# Nanobody mutations at the interface with an Enterobacterales AMP-binding enzyme

The target, an AMP-binding enzyme from Enterobacterales: MQIAKIYSLELENILSTYRGVREVAVIPTPSPVYGEEPVAFIVPDGQHHLTSEEILDWLKVKIARFKLPARIIFTRALPRTHNGKVSKQQLKTRLAESIITLSTEDKK

The starting nanobody, numbered sequentially rather than by an antibody scheme: QVQLVESGGGLVQAEGSLRLSCLVSGDVFGDYLMGWYRQAPGKQREFVARILDGVEKLYADSVRGRFTISKDNSKKTLYLQMGSLQPEDTAVYYCRLDFLGSYWGQGTQVTVSS

The predicted pose of the binder on its target:
């Protein structure tokens, strides 16, 4: 059992209690320093203003620093499988494509 | 790197209008959160409006009905159309982008005379 998977579920449970969070999914992503690091995708409820800074500050008083997500990404909807469950594989693909695009932009 | 450059501020009479622009330099893909904040002298920076993925909008109560946030993806520009301006709207207005990190512009001054 990978440590990153354990922290992903813990992070999802905690983040789902934050006022204004409708849905959350946490995935492990590659890290050059740690091997893997968690990234949280959050769907806001549309009624409350949310920022990554305020959520991270809130998390810092609730969990140990090493469990904090490396990034928080807001999205309107989480991708789903045909069964209606959140597709973490599609989230990983989406994030990997975004990282590649940003790296290409920096190199120009 | 992603950079945000605001423009469109200035001096305007009460009940007037202004349109603020925020140009995003860099190539940013995917869903992301953009917004406007403002800070009056001696006050804390406060939320004005935000737009998620170019379509889902949220406004502070104090500006709802008077301000409109929008985004033109082809121009990589975020807008704030401000109408029915009042002296209380006087502030430095900041653009914000939340995508793989938080980015802020340097701000543009809006001054509303009575």
């Amino acid at each position: 059992m990978q440590i990153a998977k354990i922290y992903s579920l813990e992070l999802e449970n905690i983040l789902s209690t934050y006022r204004g969070v409708r849905e959350v999914a946490v995935i492990p992503t590659p890290s050059p320093v740690y091997g893997e690091e968690p990234v949280a995708f959050i769907v806001p409820d549309g009624q409350h203003h949310l920022t990554s800074e305020e959520i991270l500050d809130w998390l810092k008083v609730k969990i140990a620093r090493f469990k904090l997500p490396a990034r928080i990404i807001f999205t309107r909807a989480l991708p789903r499988t045909h069964n209606g469950k959140v597709s973490k594989q599609q989230l990983k693909t989406r994030l990997a494509e975004s990282i590649i695009t940003l790296s290409t932009e920096d190199k120009k | 790197q992603v950079q945000l450059v605001e423009s469109g501020g200035g001096l305007v009479q009460a009940e007037g209008s202004l349109r603020l622009s925020c140009l995003v330099s860099g190539d940013v893909f995917g869903d992301y959160l953009m917004g406007w904040y403002r800070q009056a002298p001696g006050k804390q920076r406060e939320f004005v409006a935000r737009i998620l993925d170019g379509v889902e909008k949220l406004y502070a109560d104090s500006v709802r009905g008077r301000f409109t946030i929008s985004k033109d993806n082809s121009k990589k520009t975020l807008y704030l159309q401000m109408g029915s301006l009042q002296p209380e709207d006087t502030a430095v207005y900041y653009c914000r982008l939340d995508f793989l990190g938080s980015y802020w512009g340097q701000g543009t001054q809006v001054t509303v005379s009575s």

All structures here are models, and every effect on binding is a prediction drawn from them, not a measurement.

## CDR3 and the target's helices

In simulations of the complex, the Leu100Lys mutant is predicted to bind far less favorably than the starting design, which stays the incumbent. The binder's Leu100 rests against the target's Arg71 and Ile73, both on a strand, while the lysine version cannot be placed reliably. A positive charge beside an arginine and a greasy isoleucine is probably a poor substitute for a hydrophobic side chain.

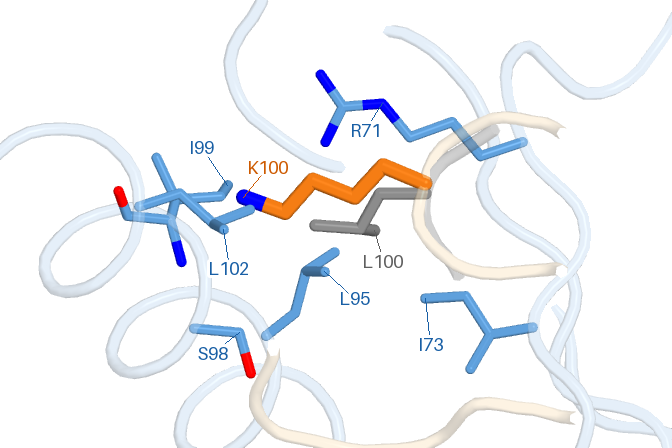
Leu100Lys overlaid on the earlier pose near target Arg71, Ile73 and Leu102, with the old side chain gray, the new one orange and target residues blue. The close-ups each come from a single predicted structure, whose polar contacts are dashed; some don't hold up in repeat predictions, and the text doesn't count them.

For this binder, Ser102Tyr is predicted to help binding, and it becomes the incumbent. The serine hydrogen-bonds to the target's Ser52, whereas the tyrosine lies against neighboring Glu53, presumably covering more of that helix. Elsewhere, the binder's Gln1 and Asp27 gain backbone hydrogen bonds with target Glu105, and Leu100 reaches target Ser98. The binder's Arg96 loses contact with target Thr51, and Asp98 loses a hydrogen bond to target Ser52.

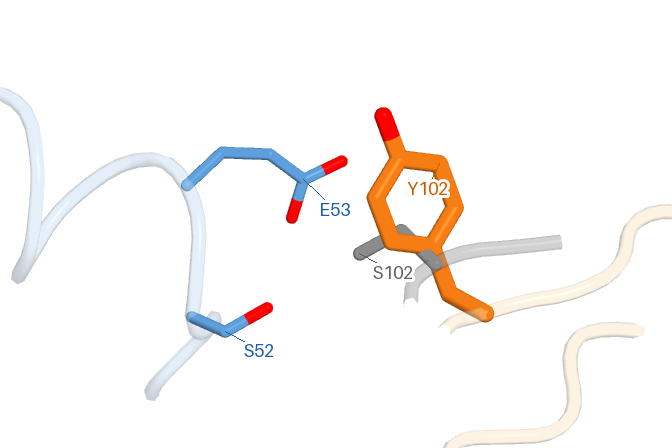
Ser102Tyr beside the target's Ser52 and Glu53.

Under Arg96Lys, predicted affinity drops sharply, so the arginine stays. It forms a salt bridge with the target's Glu53, while the lysine only grazes target Thr51. The binder's Asp31 also loses its salt bridge to target Arg94, although Asp53 gains one to target Arg76. With several contacts shifting, the cause is uncertain, but keeping a positive charge here is evidently not enough.

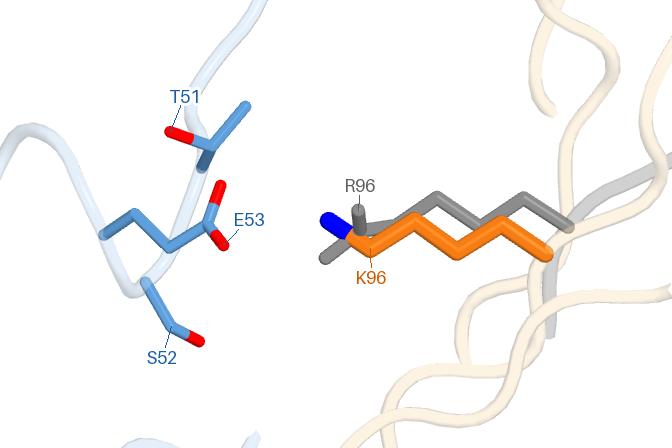
Arg96Lys with the target's Thr51, Ser52 and Glu53.

## CDR2 and CDR1 along the target's loops

The modeled interface after Leu58Gly is much less stable, and the mutant is dropped. Leu58, in the binder's CDR2, sits against the target loop formed by Gln47, His48 and His49. With glycine, no dependable binding arrangement emerges. Removing the side chain likely takes away the support for this loop and may also loosen the binder's own backbone.

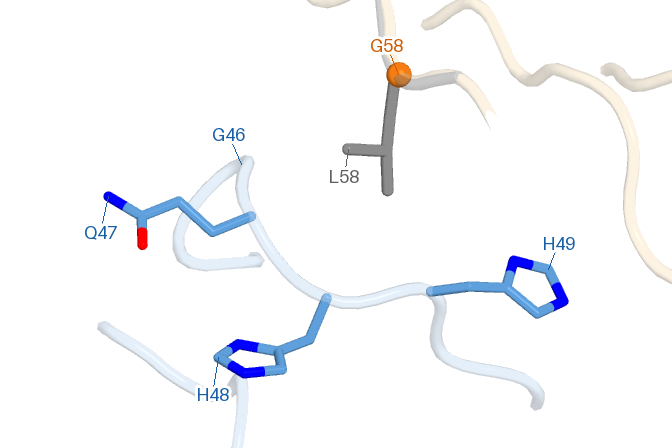
Leu58Gly superimposed on the earlier pose beside target Gln47, His48 and His49.

Should the binder carry Asp31His/Leu52Tyr/Glu56Ile, its predicted affinity will fall steeply, so the incumbent stands. The binder's Asp31 hydrogen-bonds to target Thr75 and pairs with target Arg94. Its Leu52 nestles among target Pro44, Phe74, Thr75 and Arg76, and its Glu56 is peripheral. The mutant has no trustworthy placement. A lost charge pair or a crowded tyrosine could be responsible, but the mutations cannot be judged separately.

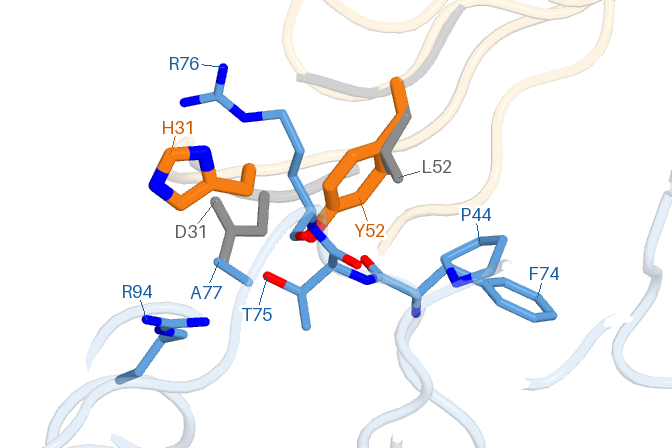
Leu52Tyr and Asp31His laid onto the earlier pose near target Pro44, Phe74, Thr75, Arg76 and Arg94.

## The tip of CDR3

What Phe99Tyr does, basically, is leave predicted binding about as it was, so the phenylalanine is kept. It leans on the target's helical Ser98, whereas the tyrosine only brushes that residue and target Ile72 and Ile73. The added hydroxyl finds no hydrogen-bond partner on the target, and small gains elsewhere may offset the looser fit.

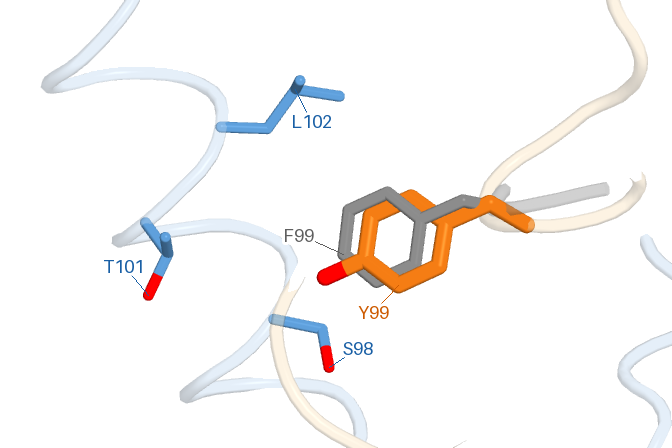
Phe99Tyr near the target's Ser98, Thr101 and Leu102.

The Phe99Tyr/Leu100Phe/Tyr102Pro mutant is predicted to bind less favorably than the incumbent and is set aside. The binder's Leu100 touches target Ile73, Ser98, Ile99 and Leu102, but the phenylalanine rests only on target Arg71. The proline hardly reaches target Glu53, and Tyr99 just skims target Leu102. Since Phe99Tyr alone is about neutral, suspicion falls on the other two mutations, without separating them.

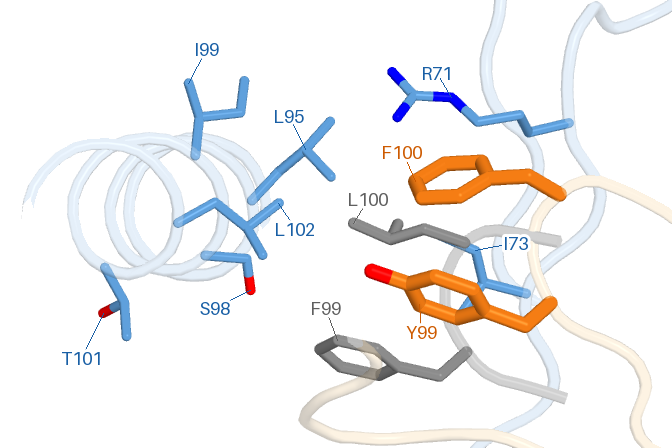
Leu100Phe and Phe99Tyr among target Arg71, Ile73, Ser98, Ile99 and Leu102.

## Around the target's Phe74 and Arg76

Glu56Gln is predicted to hinder this binder, so the glutamate remains. Both side chains sit at the fringe of CDR2's footprint, near target Pro44 and Gly46, but only the glutamate also brushes target Arg76. A weak attraction to that arginine may matter. However, the binder's Asp53 gains a salt bridge to it in the mutant, so the contacts do not really explain the decline.

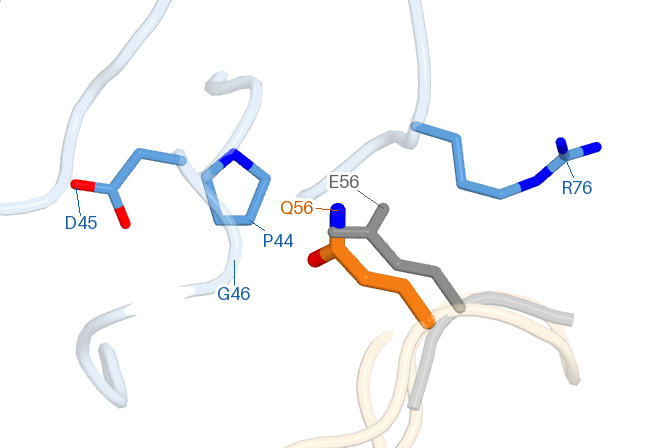
Glu56Gln near the target's Pro44, Gly46 and Arg76.

With Leu33Val, computed affinity moves a long way down, and the mutation is rejected. Leu33, in the binder's CDR1, presses against the ring of the target's Phe74, while the valine mutant settles into no convincing complex. Valine is also hydrophobic, but it is shorter and branches next to the backbone, so it probably cannot reach the ring as well.

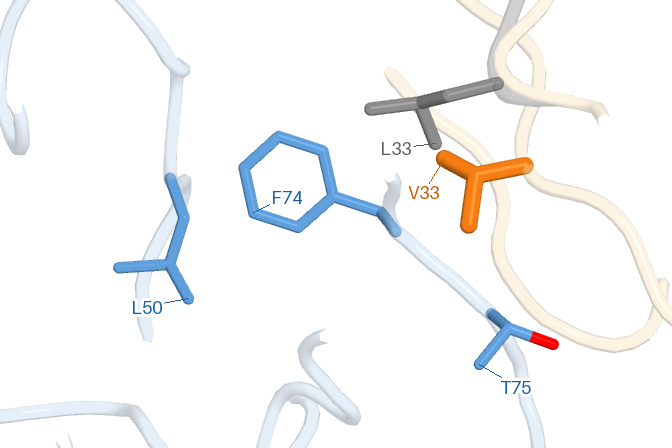
Leu33Val overlaid on the earlier pose with target Leu50, Phe74 and Thr75.

## CDR3 at the target's Ser52 and Glu53

After Asp98Glu the modeled interface is plausibly more stable, and this mutant takes over as incumbent. In the Tyr102 background, the binder's Asp98 makes only marginal contact with target Ser52. Glutamate hydrogen-bonds to both the backbone and the side chain of that serine and lies against target Phe74. The extra methylene seems to supply the needed reach at the same charge. The binder's Val28 also gains contact with target Glu105, and Arg96 regains target Thr51.

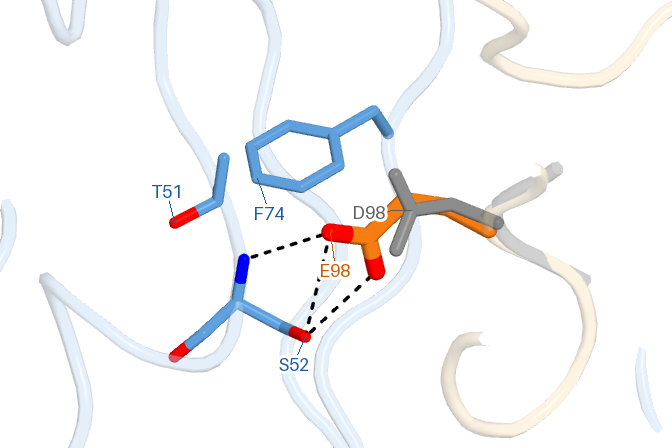
Asp98Glu with the target's Thr51, Ser52 and Phe74.

If the binder carries Tyr102Ala, its affinity is expected to fall, so the tyrosine stays. Alanine scarcely reaches the target's Glu53, which the ring had covered, and the binder's Glu98 loses its hydrogen bond to the backbone of target Ser52. Serine and alanine both trail tyrosine, suggesting that a large side chain helps seat CDR3 here.

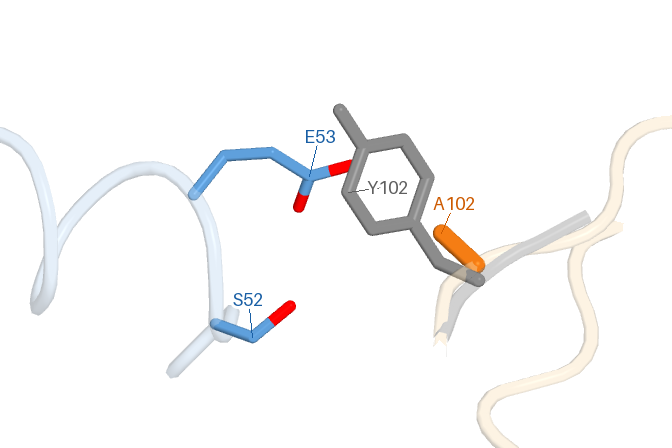
Tyr102Ala beside the target's Ser52 and Glu53.

## CDR1 and CDR3 along the target's C-terminal helix

Gly26Met basically leaves predicted binding where it was and is not adopted. The glycine, in CDR1, has almost no contact with the target's Glu105. Methionine does lie against it, but the binder's Val28 loses its own contact with that residue, so this looks like an even trade.

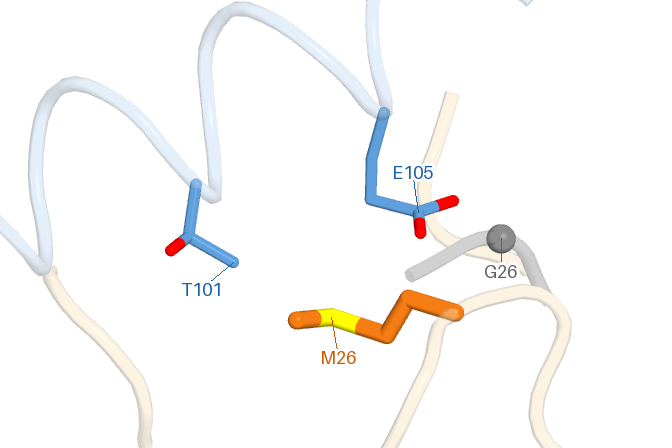
Gly26Met near the target's Thr101 and Glu105.

In the simulated complex, the Leu100Glu mutant is predicted to bind less favorably than the incumbent and is discarded. The binder's leucine now spans target Arg71, Ile73, Ser98, Ile99 and Leu102. Glutamate forms a salt bridge with Arg71 but gives up the rest, and several binder contacts with target Glu105 disappear too. Either charge does worse than leucine, which suggests that hydrophobic coverage matters most. The milder penalty than with lysine fits the nearby arginine.

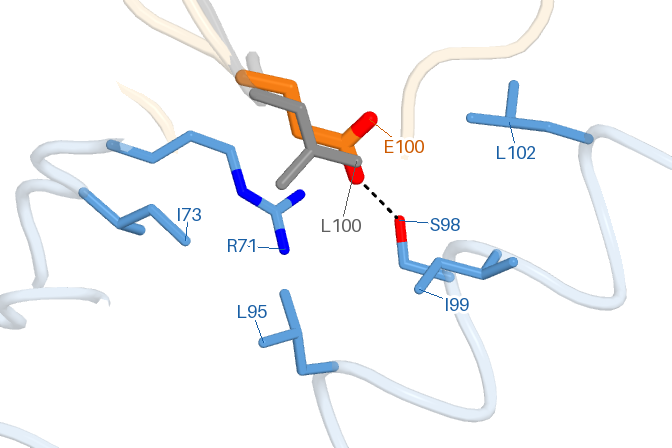
Leu100Glu among target Arg71, Ile73, Ser98, Ile99 and Leu102.

## CDR2 at the target's Arg76

For this binder, Asp53Trp is predicted to hinder binding severely, and the aspartate is retained. It rests against the target's Arg76 and hydrogen-bonds to that residue's backbone. The tryptophan mutant yields no reliable docked structure. A bulky, uncharged ring probably neither fits this spot nor replaces the small acid's polar contact.

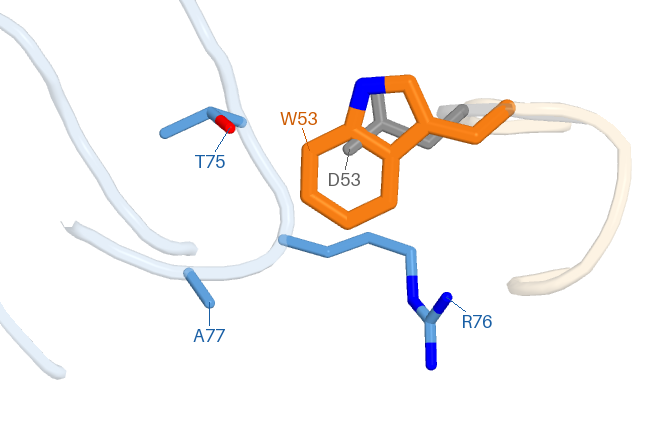
Asp53Trp superimposed on the earlier pose near target Thr75, Arg76 and Ala77.

## CDR1 near the target's Thr101 and Glu105

Under Gly26Met/Asp27Met/Arg96His, predicted affinity moves upward, making this mutant the incumbent. The binder's Met26 stretches across target Thr101, Leu102 and Glu105. Asp27 had a backbone hydrogen bond to target Glu105 and a salt bridge to target Lys108, but its charge also sat close to that glutamate's. Met27 gives up all of this and only skims target Thr101.

His96 keeps the arginine's contact with target Thr51, so a full positive charge appears unnecessary there. The binder's framework Trp104 gains a hydrogen bond to target Glu53, and Asp31 settles against target Ile73 and Thr75, while Leu100 leaves Ile73. Relief of charge repulsion may contribute, but no single mutation can take the credit, and Gly26Met alone is about neutral.

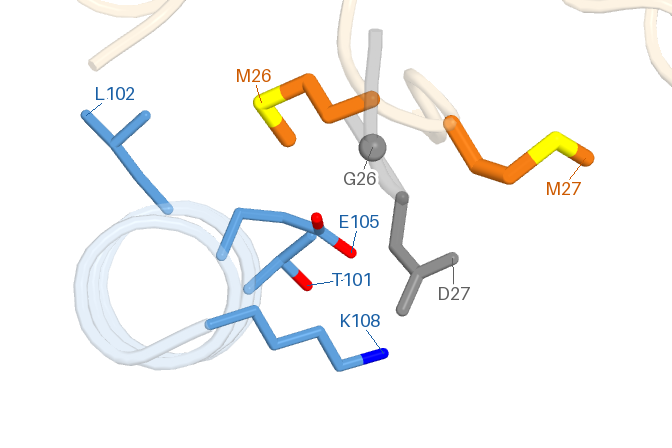
Gly26Met and Asp27Met with the target's Thr101, Leu102, Glu105 and Lys108.

The modeled interface after Phe29Tyr is plausibly about as stable as before, so the incumbent is unchanged. The binder's phenylalanine only grazes target Thr101, while tyrosine rests on it and adds a hydrogen bond. The contacts do not explain the lack of gain, though an exposed hydrogen bond may simply replace one to water.

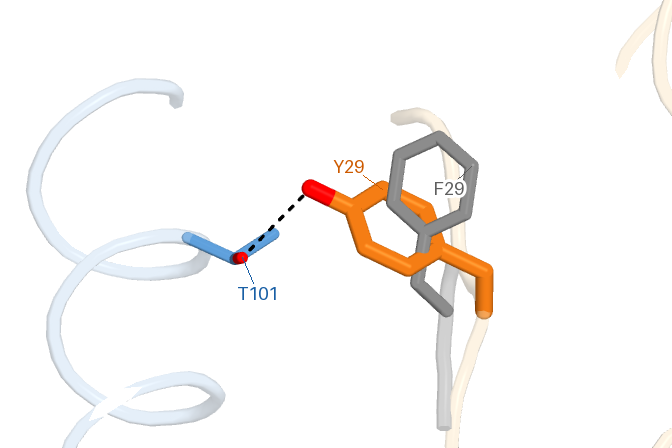
Phe29Tyr beside the target's Thr101.

## The whole interface

The best design carries Gly26Met/Asp27Met/Arg96His/Asp98Glu/Ser102Tyr. It is predicted to bind far better than the starting nanobody, with moderate confidence in the modeled interface.

Its sequence: QVQLVESGGGLVQAEGSLRLSCLVSMMVFGDYLMGWYRQAPGKQREFVARILDGVEKLYADSVRGRFTISKDNSKKTLYLQMGSLQPEDTAVYYCHLEFLGYYWGQGTQVTVSS

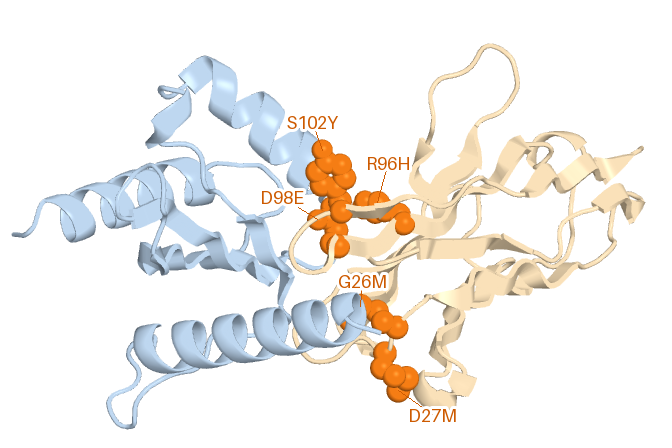
The final complex, with the target pale blue, the binder pale orange and side chains that differ from the start as orange spheres.

The predictions favor a binder that keeps leucine at three tested positions: 33 against the target's Phe74, 58 against its Gln47 to His49 loop, and 100 between its Arg71 strand and C-terminal helix. The binder's Leu52 and Asp31 also look worth keeping, though they were changed only in combination.

Near the target's Arg76, the models prefer the binder's acidic Asp53 and Glu56. At the target's Ser52 and Glu53, they favor a glutamate at binder position 98, long enough to hydrogen-bond, and a large side chain such as tyrosine at 102. Position 96 accommodates arginine, or histidine alongside Met26 and Met27, while 29 and 99 accept either phenylalanine or tyrosine.

The predictions argue against shortening Leu33 or Leu58, putting a charge at 100, placing tryptophan at 53, shrinking Tyr102 or treating lysine as equivalent to arginine at 96. They also caution against judging a mutation by a new salt bridge or hydrogen bond alone, since neither guarantees a computed gain against this target.